# Shaping an antibody Fv against the toxin HicA

The starting design is an antibody Fv that lies across the strands of HicA, a toxin from Bacillota, and reaches a neighbouring helix with its light chain. Every structure here is computed, and the effect of each substitution is inferred from those predictions rather than measured.

Target: MGTCSYRDFITVCTRLGLQQRQSGSRFVWEGVDPKGLYRQVSIHVHAQGRDIPSGTFNKMVKQLGFASEHEFYEFLRKHR

Starting design: VH: EVQLQQSGPELVQPGASVKISCKTSGYNFLKNVIHWVKQSHGKSLEWIGGINAATGLTSYKQSFKDKATLTVDKSSSTAYMELNSLTSEDSAVYYCATDSFGYWGQGTLVTVSA VL: DILLTQSPAILSVSPGERVSFSCRASQSISDTLHWFQQRINGSPRLLIEYASDLVSGIPSRFSGSGSGTDFTLTINSVESEDIADYYCQQTYQAPVTFGSGTKLEIK

Structure prediction before any mutation:
Amino acid sequence: MGTCSYRDFITVCTRLGLQQRQSGSRFVWEGVDPKGLYRQVSIHVHAQGRDIPSGTFNKMVKQLGFASEHEFYEFLRKHR
Amino acid sequence: EVQLQQSGPELVQPGASVKISCKTSGYNFLKNVIHWVKQSHGKSLEWIGGINAATGLTSYKQSFKDKATLTVDKSSSTAYMELNSLTSEDSAVYYCATDSFGYWGQGTLVTVSA
Amino acid sequence: DILLTQSPAILSVSPGERVSFSCRASQSISDTLHWFQQRINGSPRLLIEYASDLVSGIPSRFSGSGSGTDFTLTINSVESEDIADYYCQQTYQAPVTFGSGTKLEIK
């Protein structure tokens, strides 16, 4: 069972072509990915570098349009 | 100051097409998605789709995939939406907005004559 | 598609009263719910991002709360300039969707 840091999650957002902006205490990543899906996901500014709780991670993976955590990890592995 | 200036009102006949422009200023156009939203009289706001200004990649609500075409002209920082095969159901005010929906154009009234 | 249900359709209050607008999502959208004001003949104006984050330049009498499926916009003390329609919006999942709106009237 692999772990995922907020920093790795941001890496995936970047490789999907999402743009970062700040909204209050959070960074927001949003845009249209190469498959034509509009996405928006946020993290709190102070969470970078920590591991994402499993329940939160599953929800964020689905928001990014991945069918599963496995698909997310395969994408991360290929684009790290 | 961020501004989105839309083209003026359109009165068109059924079956025609219309192309609405949304000229932007005061922000980094290439770091934004431009969204398009429909508002029919007496009805709520309906998201049509969005376009990544840098890449030209588009996302559409399924019901608008065959109705609307989104494009950009990077050199003029202008986004466009073309509506085809117009019917009376397309009569509405159409808005463009930034990726945060924090800045909106003034709206373009499209009236399709019966 | 995620359905946003706003209630009631019309709120009628006196100046200075506290008013709350309800928005209910058809599935959990975490806190990815935003609030807009639209005055007559005007464009939508973003008030609140992510359920509770007040947008810069918006008066502090506006506040938002909620997470999951139930969300509330509150005006602590209504002013005459607040006469408008109010919409919730989710960006949790495409397609982006809006609620049907609540009209605020001042007695």
């Amino acid at each position: 069972m692999g772990t995922c840091s907020y920093r790795d999650f941001i890496t995936v957002c970047t490789r999907l072509g999402l743009q970062q902006r700040q909204s209050g205490s959070r960074f927001v990543w949003e845009g249209v990915d190469p498959k034509g899906l509009y996405r928006q996901v946020s993290i709190h500014v102070h969470a970078q570098g920590r591991d994402i709780p499993s329940g939160t991670f599953n929800k964020m993976v689905k928001q990014l349009g991945f069918a599963s955590e496995h698909e997310f990890y395969e994408f991360l592995r290929k684009h790290r | 100051e961020v501004q989105l200036q839309q083209s003026g009102p359109e009165l068109v006949q059924p079956g025609a097409s219309v192309k609405i422009s949304c000229k932007t200023s005061g922000y980094n156009f290439l770091k934004n998605v431009i969204h398009w939203v429909k508002q029919s009289h007496g009805k709520s706001l309906e998201w049509i789709g969005g376009i990544n200004a840098a890449t030209g990649l588009t996302s559409y609500k399924q019901s608008f995939k065959d109705k609307a075409t989104l494009t950009v002209d990077k050199s003029s920082s202008t986004a466009y939406m073309e509506l085809n095969s117009l019917t009376s159901e397309d009569s509405a005010v159409y808005y463009c907005a930034t990726d945060s929906f924090g800045y909106w154009g003034q709206g373009t009234l499209v009236t399709v004559s019966a | 598609d995620i359905l946003l249900t706003q209630s009631p359709a019309i709120l009628s209050v006196s100046p200075g009263e506290r008013v709350s607008f309800s928005c209910r999502a058809s599935q959990s959208i975490s806190d990815t719910l935003h609030w807009f004001q639209q005055r007559i003949n005007g464009s939508p104006r973003l008030l609140i991002e992510y359920a509770s984050d007040l947008v810069s330049g918006i008066p502090s009498r506006f506040s938002g709360s909620g997470s999951g499926t139930d969300f509330t916009l509150t005006i602590n003390s209504v002013e005459s300039e607040d006469i408008a329609d109010y919409y919730c919006q989710q960006t949790y999942q495409a397609p982006v969707t809006f609620g049907s709106g609540t009209k605020l009237e001042i007695k």

Heavy-chain residues carry the prefix H:, light-chain residues L:, and target residues none. Numbering is sequential along each chain.

On the heavy side, H:H35, H:W47 and H:S59 surround Y38, H:L57 covers V32, and CDR-H3 faces R21 and E30. On the light side, L:E49 forms a salt bridge with R21, while L:D31 and L:D53 pair with R26. L:Y50 and L:T91 hydrogen-bond to Q40. Each round is compared with the parent, the best design so far.

## CDR-H3 and the helix edge

Round 1 combines H:D99S, L:S30I and L:T32N. H:D99 presses against the like-charged E30, L:S30 has no lasting contact, and L:T32 grazes Q40 and Q63. Predicted binding improves, and all three enter the parent. H:S99 only brushes E30, which gains a hydrogen bond from H:H35. L:I30 reaches K59, while L:N32 remains marginal. Relief of charge repulsion is a plausible cause, though no substitution is tested alone.

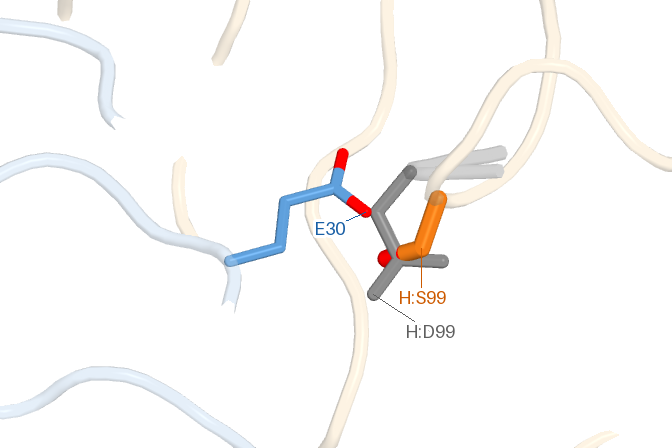
H:D99S beside E30, with the old side chain gray, the new one orange and target residues blue. Here and below, any dashes link polar atoms that lie close in one sampled model; the discussion ignores those that don't recur across predictions.

Round 2 pairs H:T55K, at a CDR-H2 position clear of the target, with L:Y92L, whose tyrosine in CDR-L3 rests on Q63. Predicted binding is unchanged, so the parent stays. The lysine finds no partner and the leucine still meets Q63, suggesting that this contact needs no aromatic ring.

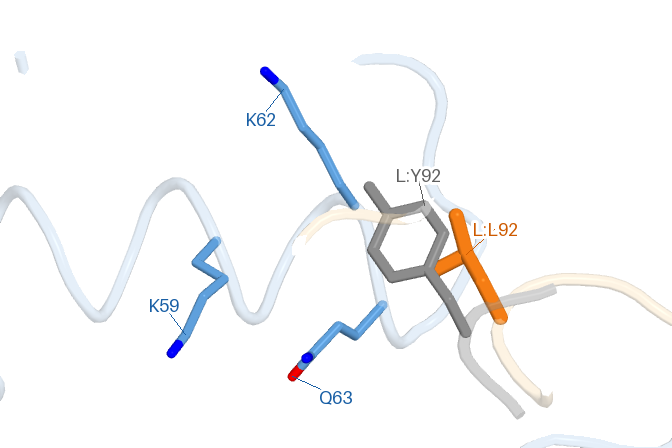
L:Y92L near K59, K62 and Q63.

Round 3 tries H:V33L and H:S99N. The CDR-H1 valine touches G31 and Y38, and the serine skims E30. The pair makes no appreciable difference to predicted binding and is set aside. Leucine extends to E30, while asparagine lightly touches R21 and E30. There seems to be room here, but little reward for filling it.

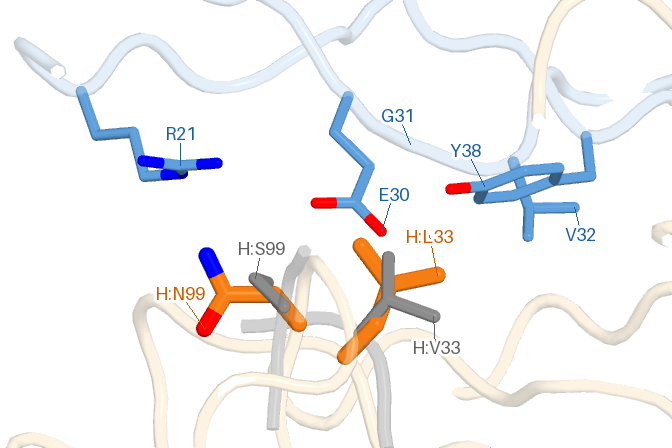
H:V33L and H:S99N with R21, E30, G31, V32 and Y38.

In round 4, H:F101Y alters a phenylalanine at the fringe of Y38, and L:Y92L again replaces the tyrosine on Q63. Predicted binding is reduced, and neither is kept. H:Y101 has no stable target contact, and neighbouring H:S100 loses hydrogen bonds to R21 and E30. Since L:Y92L was tolerated earlier, the added hydroxyl is the likelier cause, perhaps by displacing CDR-H3.

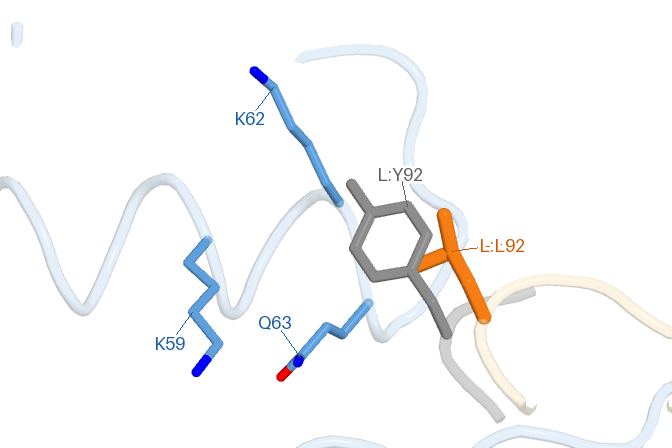
L:Y92L shown against K59, K62 and Q63.

## The stretch from G31 to Y38 and its surroundings

Round 5 introduces H:A54D, L:V55E and L:A94H. The first two positions, in CDR-H2 and CDR-L2, stand clear of the target, and L:A94 just reaches Y38. Predicted binding is improved, making this the new parent. L:H94 lies against L37, and H:N52 gains a hydrogen bond to the V32 backbone, although H:H35 loses its bond to E30. Neither new acid makes a steady contact. Better coverage of L37 may help, as may added negative charge facing a basic target.

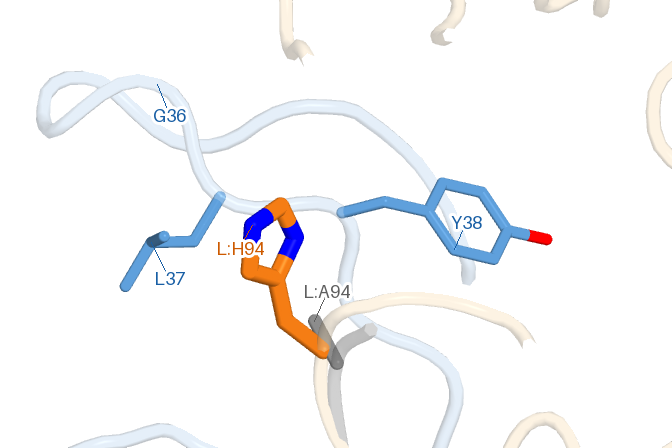
L:A94H beside G36, L37 and Y38.

Round 6 makes H:V33I, H:S59V and L:Y92L. The outgoing valine touches G31 and Y38, and the tyrosine touches Q63. The CDR-H2 serine contacts V32 and L37 and hydrogen-bonds to the backbone of G36 and Y38. Predicted binding falls, and the parent stands. H:I33 trades Y38 for E30, L:L92 keeps Q63, and H:V59 makes nonpolar contacts without the hydrogen bonds. H:N52 and H:L57 both leave V32, so a branched side chain at H:59 may be pushing this stretch away.

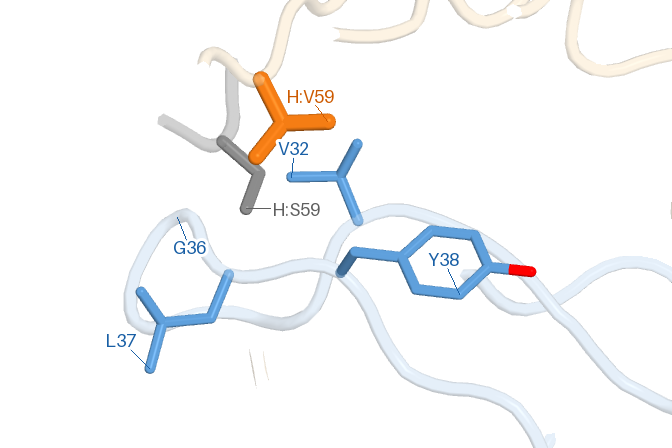
H:S59V with V32, G36, L37 and Y38.

Round 7 tests L:D31H, L:D53E and L:Y92G, replacing both aspartates that pair with R26 and the ring on Q63. Predicted binding holds level, and nothing is carried forward. L:H31 hydrogen-bonds to R26, L:E53 turns to S25, and L:G92 scarcely meets Q63. H:S100 gains bonds to R21, E30 and Q40, which may offset the lost salt bridges.

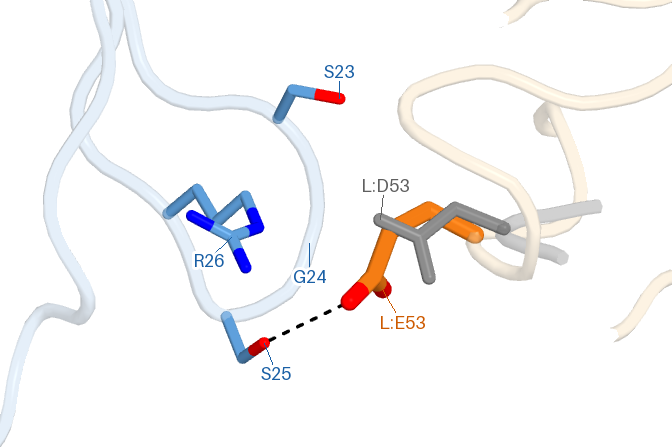
L:D53E near S23, G24, S25 and R26.

Round 8 brings together H:V33F, H:N52S and H:S99N. The valine contacts G31 and Y38, the asparagine holds the V32 backbone, and the serine grazes E30 and Y38. With predicted binding unchanged, the parent remains. H:F33 spreads over E30, G31, V32 and Y38, and H:N99 hydrogen-bonds to R21, but H:S52 lets go of V32. These gains and losses may cancel.

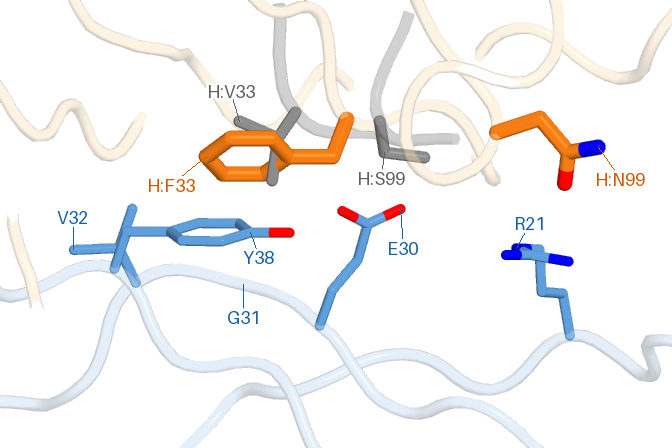
H:V33F and H:S99N among R21, E30, G31, V32 and Y38.

Round 9 consists of H:N32L, H:L57Y and L:H94A, whose old side chains brush Q19, cover V32 and lean on L37, respectively. Predicted binding is much the same, and the set is dropped. H:L32 has no partner, H:Y57 extends across V32, D33 and P34, and L:A94 settles against Y38. Either the histidine is dispensable or the tyrosine's wider reach compensates for it.

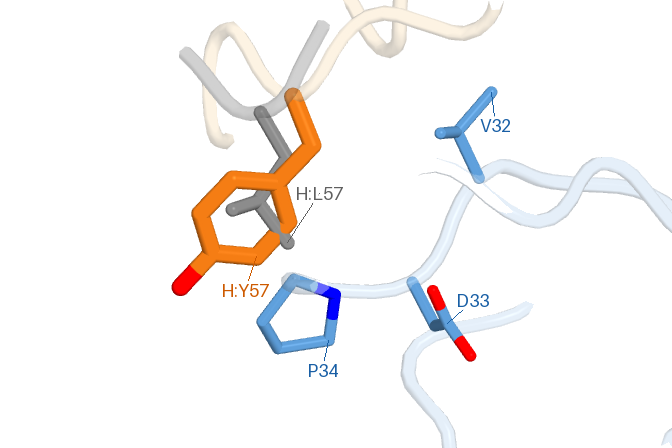
H:L57Y alongside V32, D33 and P34.

## Around R26, Y38 and Q40

Round 10 couples H:T58S, at the margin of V32 and G36, with L:Y50K. This CDR-L2 tyrosine lies over R26, V28 and S42 and hydrogen-bonds to Q40. Predicted binding does not shift, so the parent is retained. H:S58 stays peripheral. L:K50 gives up the ring's contacts but keeps the bond to Q40, and H:S100 gains bonds to R21 and E30. Reaching Q40 may matter more than being aromatic.

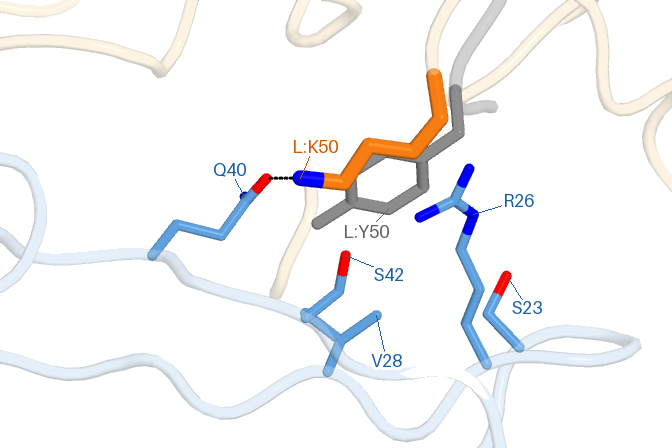
L:Y50K with S23, R26, V28, Q40 and S42.

Round 11 applies H:S59K and L:T91E. The serine bonds to the backbone of G36 and Y38, and the CDR-L3 threonine to Q40. Predicted binding drops sharply, and both are discarded. The complex cannot be modelled reliably, so no new contacts can be read. Long, charged side chains may fit poorly at these close contacts, but either substitution could be responsible.

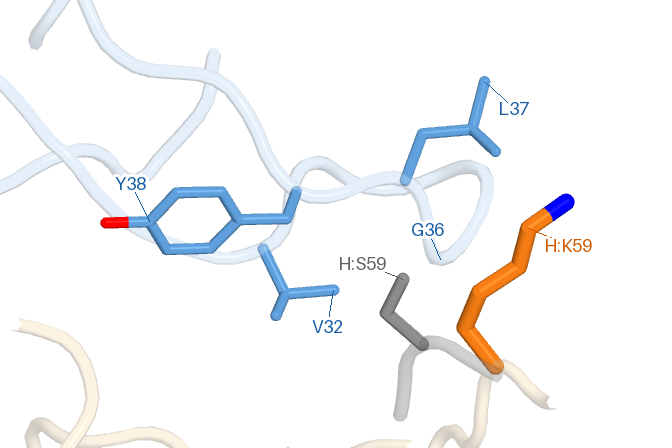
H:S59K near V32, G36, L37 and Y38.

Round 12 joins H:G50I, L:D31Q and L:H94A. The CDR-H2 glycine lies just within reach of V32, the aspartate pairs with R26, and the histidine touches L37. Predicted binding is reduced, leaving the parent in place. H:I50 contacts G31, V32 and Y38, L:A94 meets Y38, and H:W47 loses its contact with Y38. L:Q31 keeps a hydrogen bond to R26. Earlier rounds tolerated both L:H94A and a neutral L:31, which points to crowding by the isoleucine.

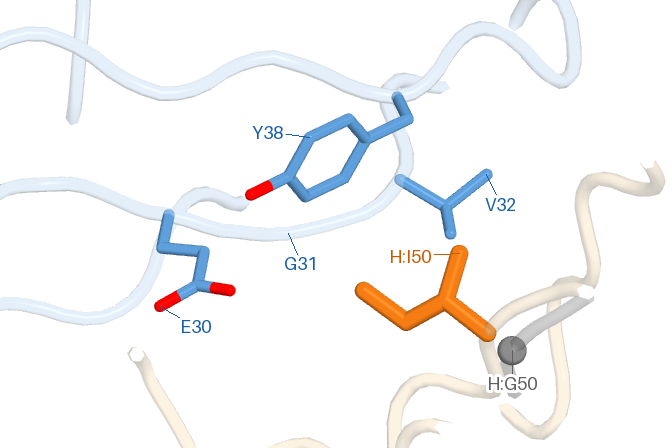
H:G50I beside E30, G31, V32 and Y38.

Round 13 makes H:S99T, L:D31M and L:T91H. The outgoing residues skim E30 and Y38, form a salt bridge with R26, and hydrogen-bond to Q40, respectively. A large reduction in predicted binding follows, and none is kept. H:T99 touches E30 and bonds to Y38 through its backbone. L:H91 presses on Y38 and Q40 without the hydrogen bond. L:M31 has no partner, and L:D53 also loses R26. Both sharp declines so far involve enlarging L:T91, although the abandoned arginine could contribute here.

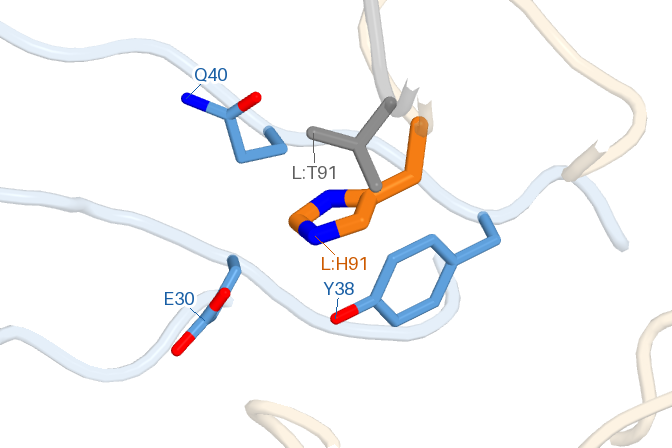
L:T91H with E30, Y38 and Q40.

Round 14 pairs L:E49Y with L:Y92D. The framework glutamate engages R21 and S23, and the tyrosine rests on Q63. Predicted binding is unaffected, and the parent stays. L:Y49 touches S23 but forfeits the salt bridge, L:D92 hydrogen-bonds to Q63, and H:S100 gains bonds to E30. One polar interaction apparently can stand in for another.

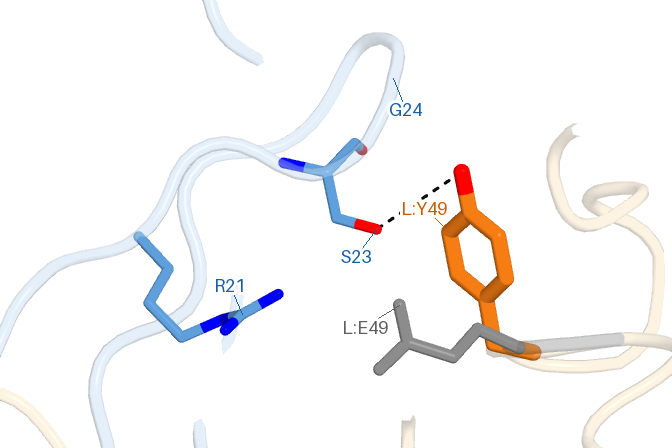
L:E49Y near R21, S23 and G24.

## CDR-H2 and the light-chain rim

Round 15 tries H:S59G and L:I30D. The serine contacts V32 and L37 and bonds to the backbone of G36 and Y38, while the CDR-L1 isoleucine touches K59. Predicted binding improves, and both pass into the parent. H:G59 only grazes V32 and G36, and H:S100 gains bonds to R21 and E30. L:D30 stays against K59, a sensible charge match, though no salt bridge appears. The serine's bonds are evidently dispensable. Together with the valine and lysine results, this suggests that H:59 favors small size, but the aspartate may account for the gain.

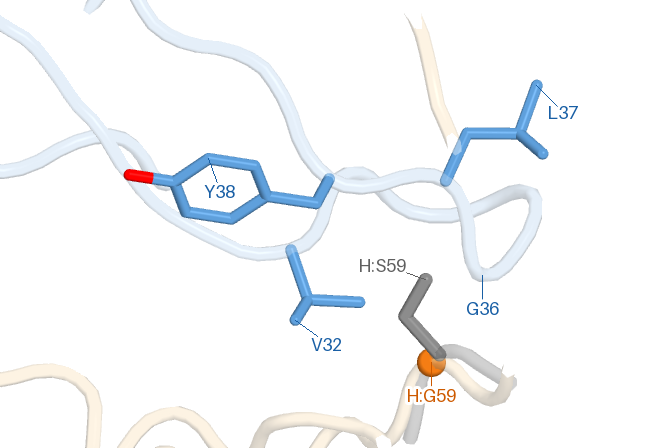
H:S59G beside V32, G36, L37 and Y38.

Round 16 combines H:N52S, L:Y50G and L:Y92G. The asparagine holds V32, L:Y50 spans R26, V28, Q40 and S42, and L:Y92 meets Q63. Predicted binding declines, and the set is not adopted. H:S52 keeps the backbone bond to V32, while the glycines hardly reach R26 and Q63. The other two substitutions appeared in neutral rounds, so L:Y50G is the main suspect. Unlike lysine, glycine can neither bond to Q40 through a side chain nor fill the space.

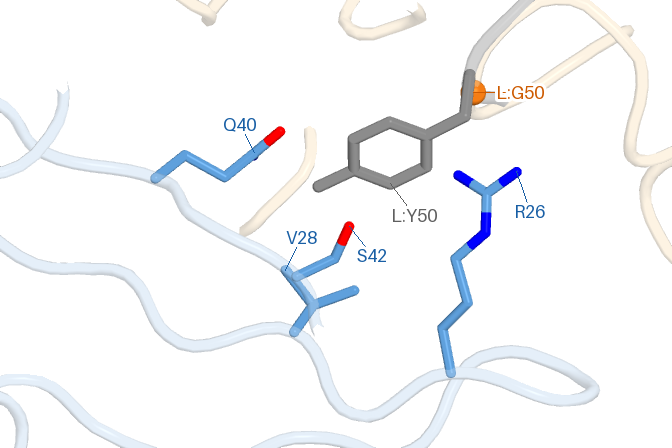
L:Y50G with R26, V28, Q40 and S42.

Round 17 introduces H:V33P and H:N52D. The valine contacts E30, G31 and Y38, and the asparagine bonds to the V32 backbone. Predicted binding is reduced, so the parent stands. H:P33 retains only a slight touch on G31, H:D52 merely brushes G17 and Q19, and H:D54 loses a hydrogen bond to Q19. Proline may distort CDR-H1, and aspartate lacks asparagine's side-chain hydrogen-bond donor. Their effects cannot be separated.

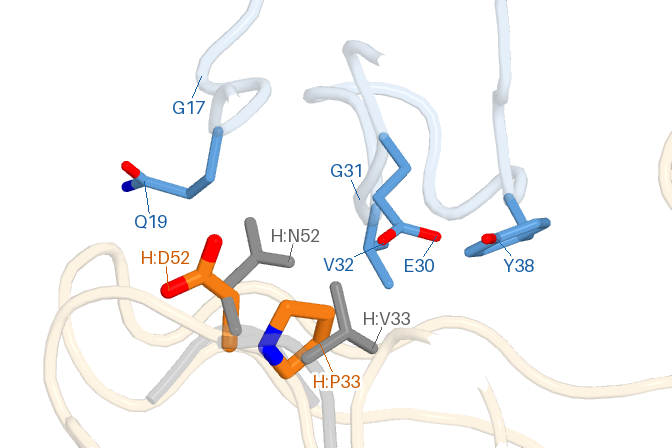
H:V33P and H:N52D near G17, Q19, E30, G31, V32 and Y38.

## What HicA wants from a binder

The best design is the parent from round 15, with predicted binding greatly improved over the start and a confidently modelled interface. It carries H:A54D, H:S59G, H:D99S, L:S30D, L:T32N, L:V55E and L:A94H.

Final design: VH: EVQLQQSGPELVQPGASVKISCKTSGYNFLKNVIHWVKQSHGKSLEWIGGINADTGLTGYKQSFKDKATLTVDKSSSTAYMELNSLTSEDSAVYYCATSSFGYWGQGTLVTVSA VL: DILLTQSPAILSVSPGERVSFSCRASQSIDDNLHWFQQRINGSPRLLIEYASDLESGIPSRFSGSGSGTDFTLTINSVESEDIADYYCQQTYQHPVTFGSGTKLEIK

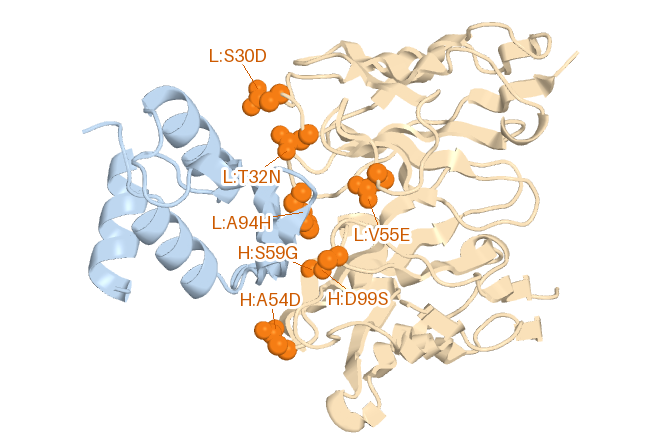
The whole final complex, with the target pale blue, the binder pale orange and side chains that differ from the start as orange spheres.

The predictions favor a close fit around V32 and Y38. H:V33, H:H35, H:W47, L:T91, L:H94 and L:V96 enclose Y38, while H:N52 and H:L57 hold V32. Glycine suits H:50 and H:59, and H:33 accepts nonpolar side chains as large as phenylalanine. Q40 appears to want a small hydrogen-bonding residue at L:91 and a side chain long enough to reach it from L:50.

Opposite E30, the predictions favor neutral polar residues at H:99 and H:100. Acids at L:30, L:31, L:49 and L:53 complement K59, R26 and R21, although the salt bridges can be traded for other contacts. L:92 tolerates widely different side chains.

The changes to avoid, each inferred from combined substitutions, are an acid facing E30, bulk at H:50, H:59 or L:91, glycine at L:50, tyrosine at H:101, proline at H:33 together with aspartate at H:52, and leaving R26 without a polar partner.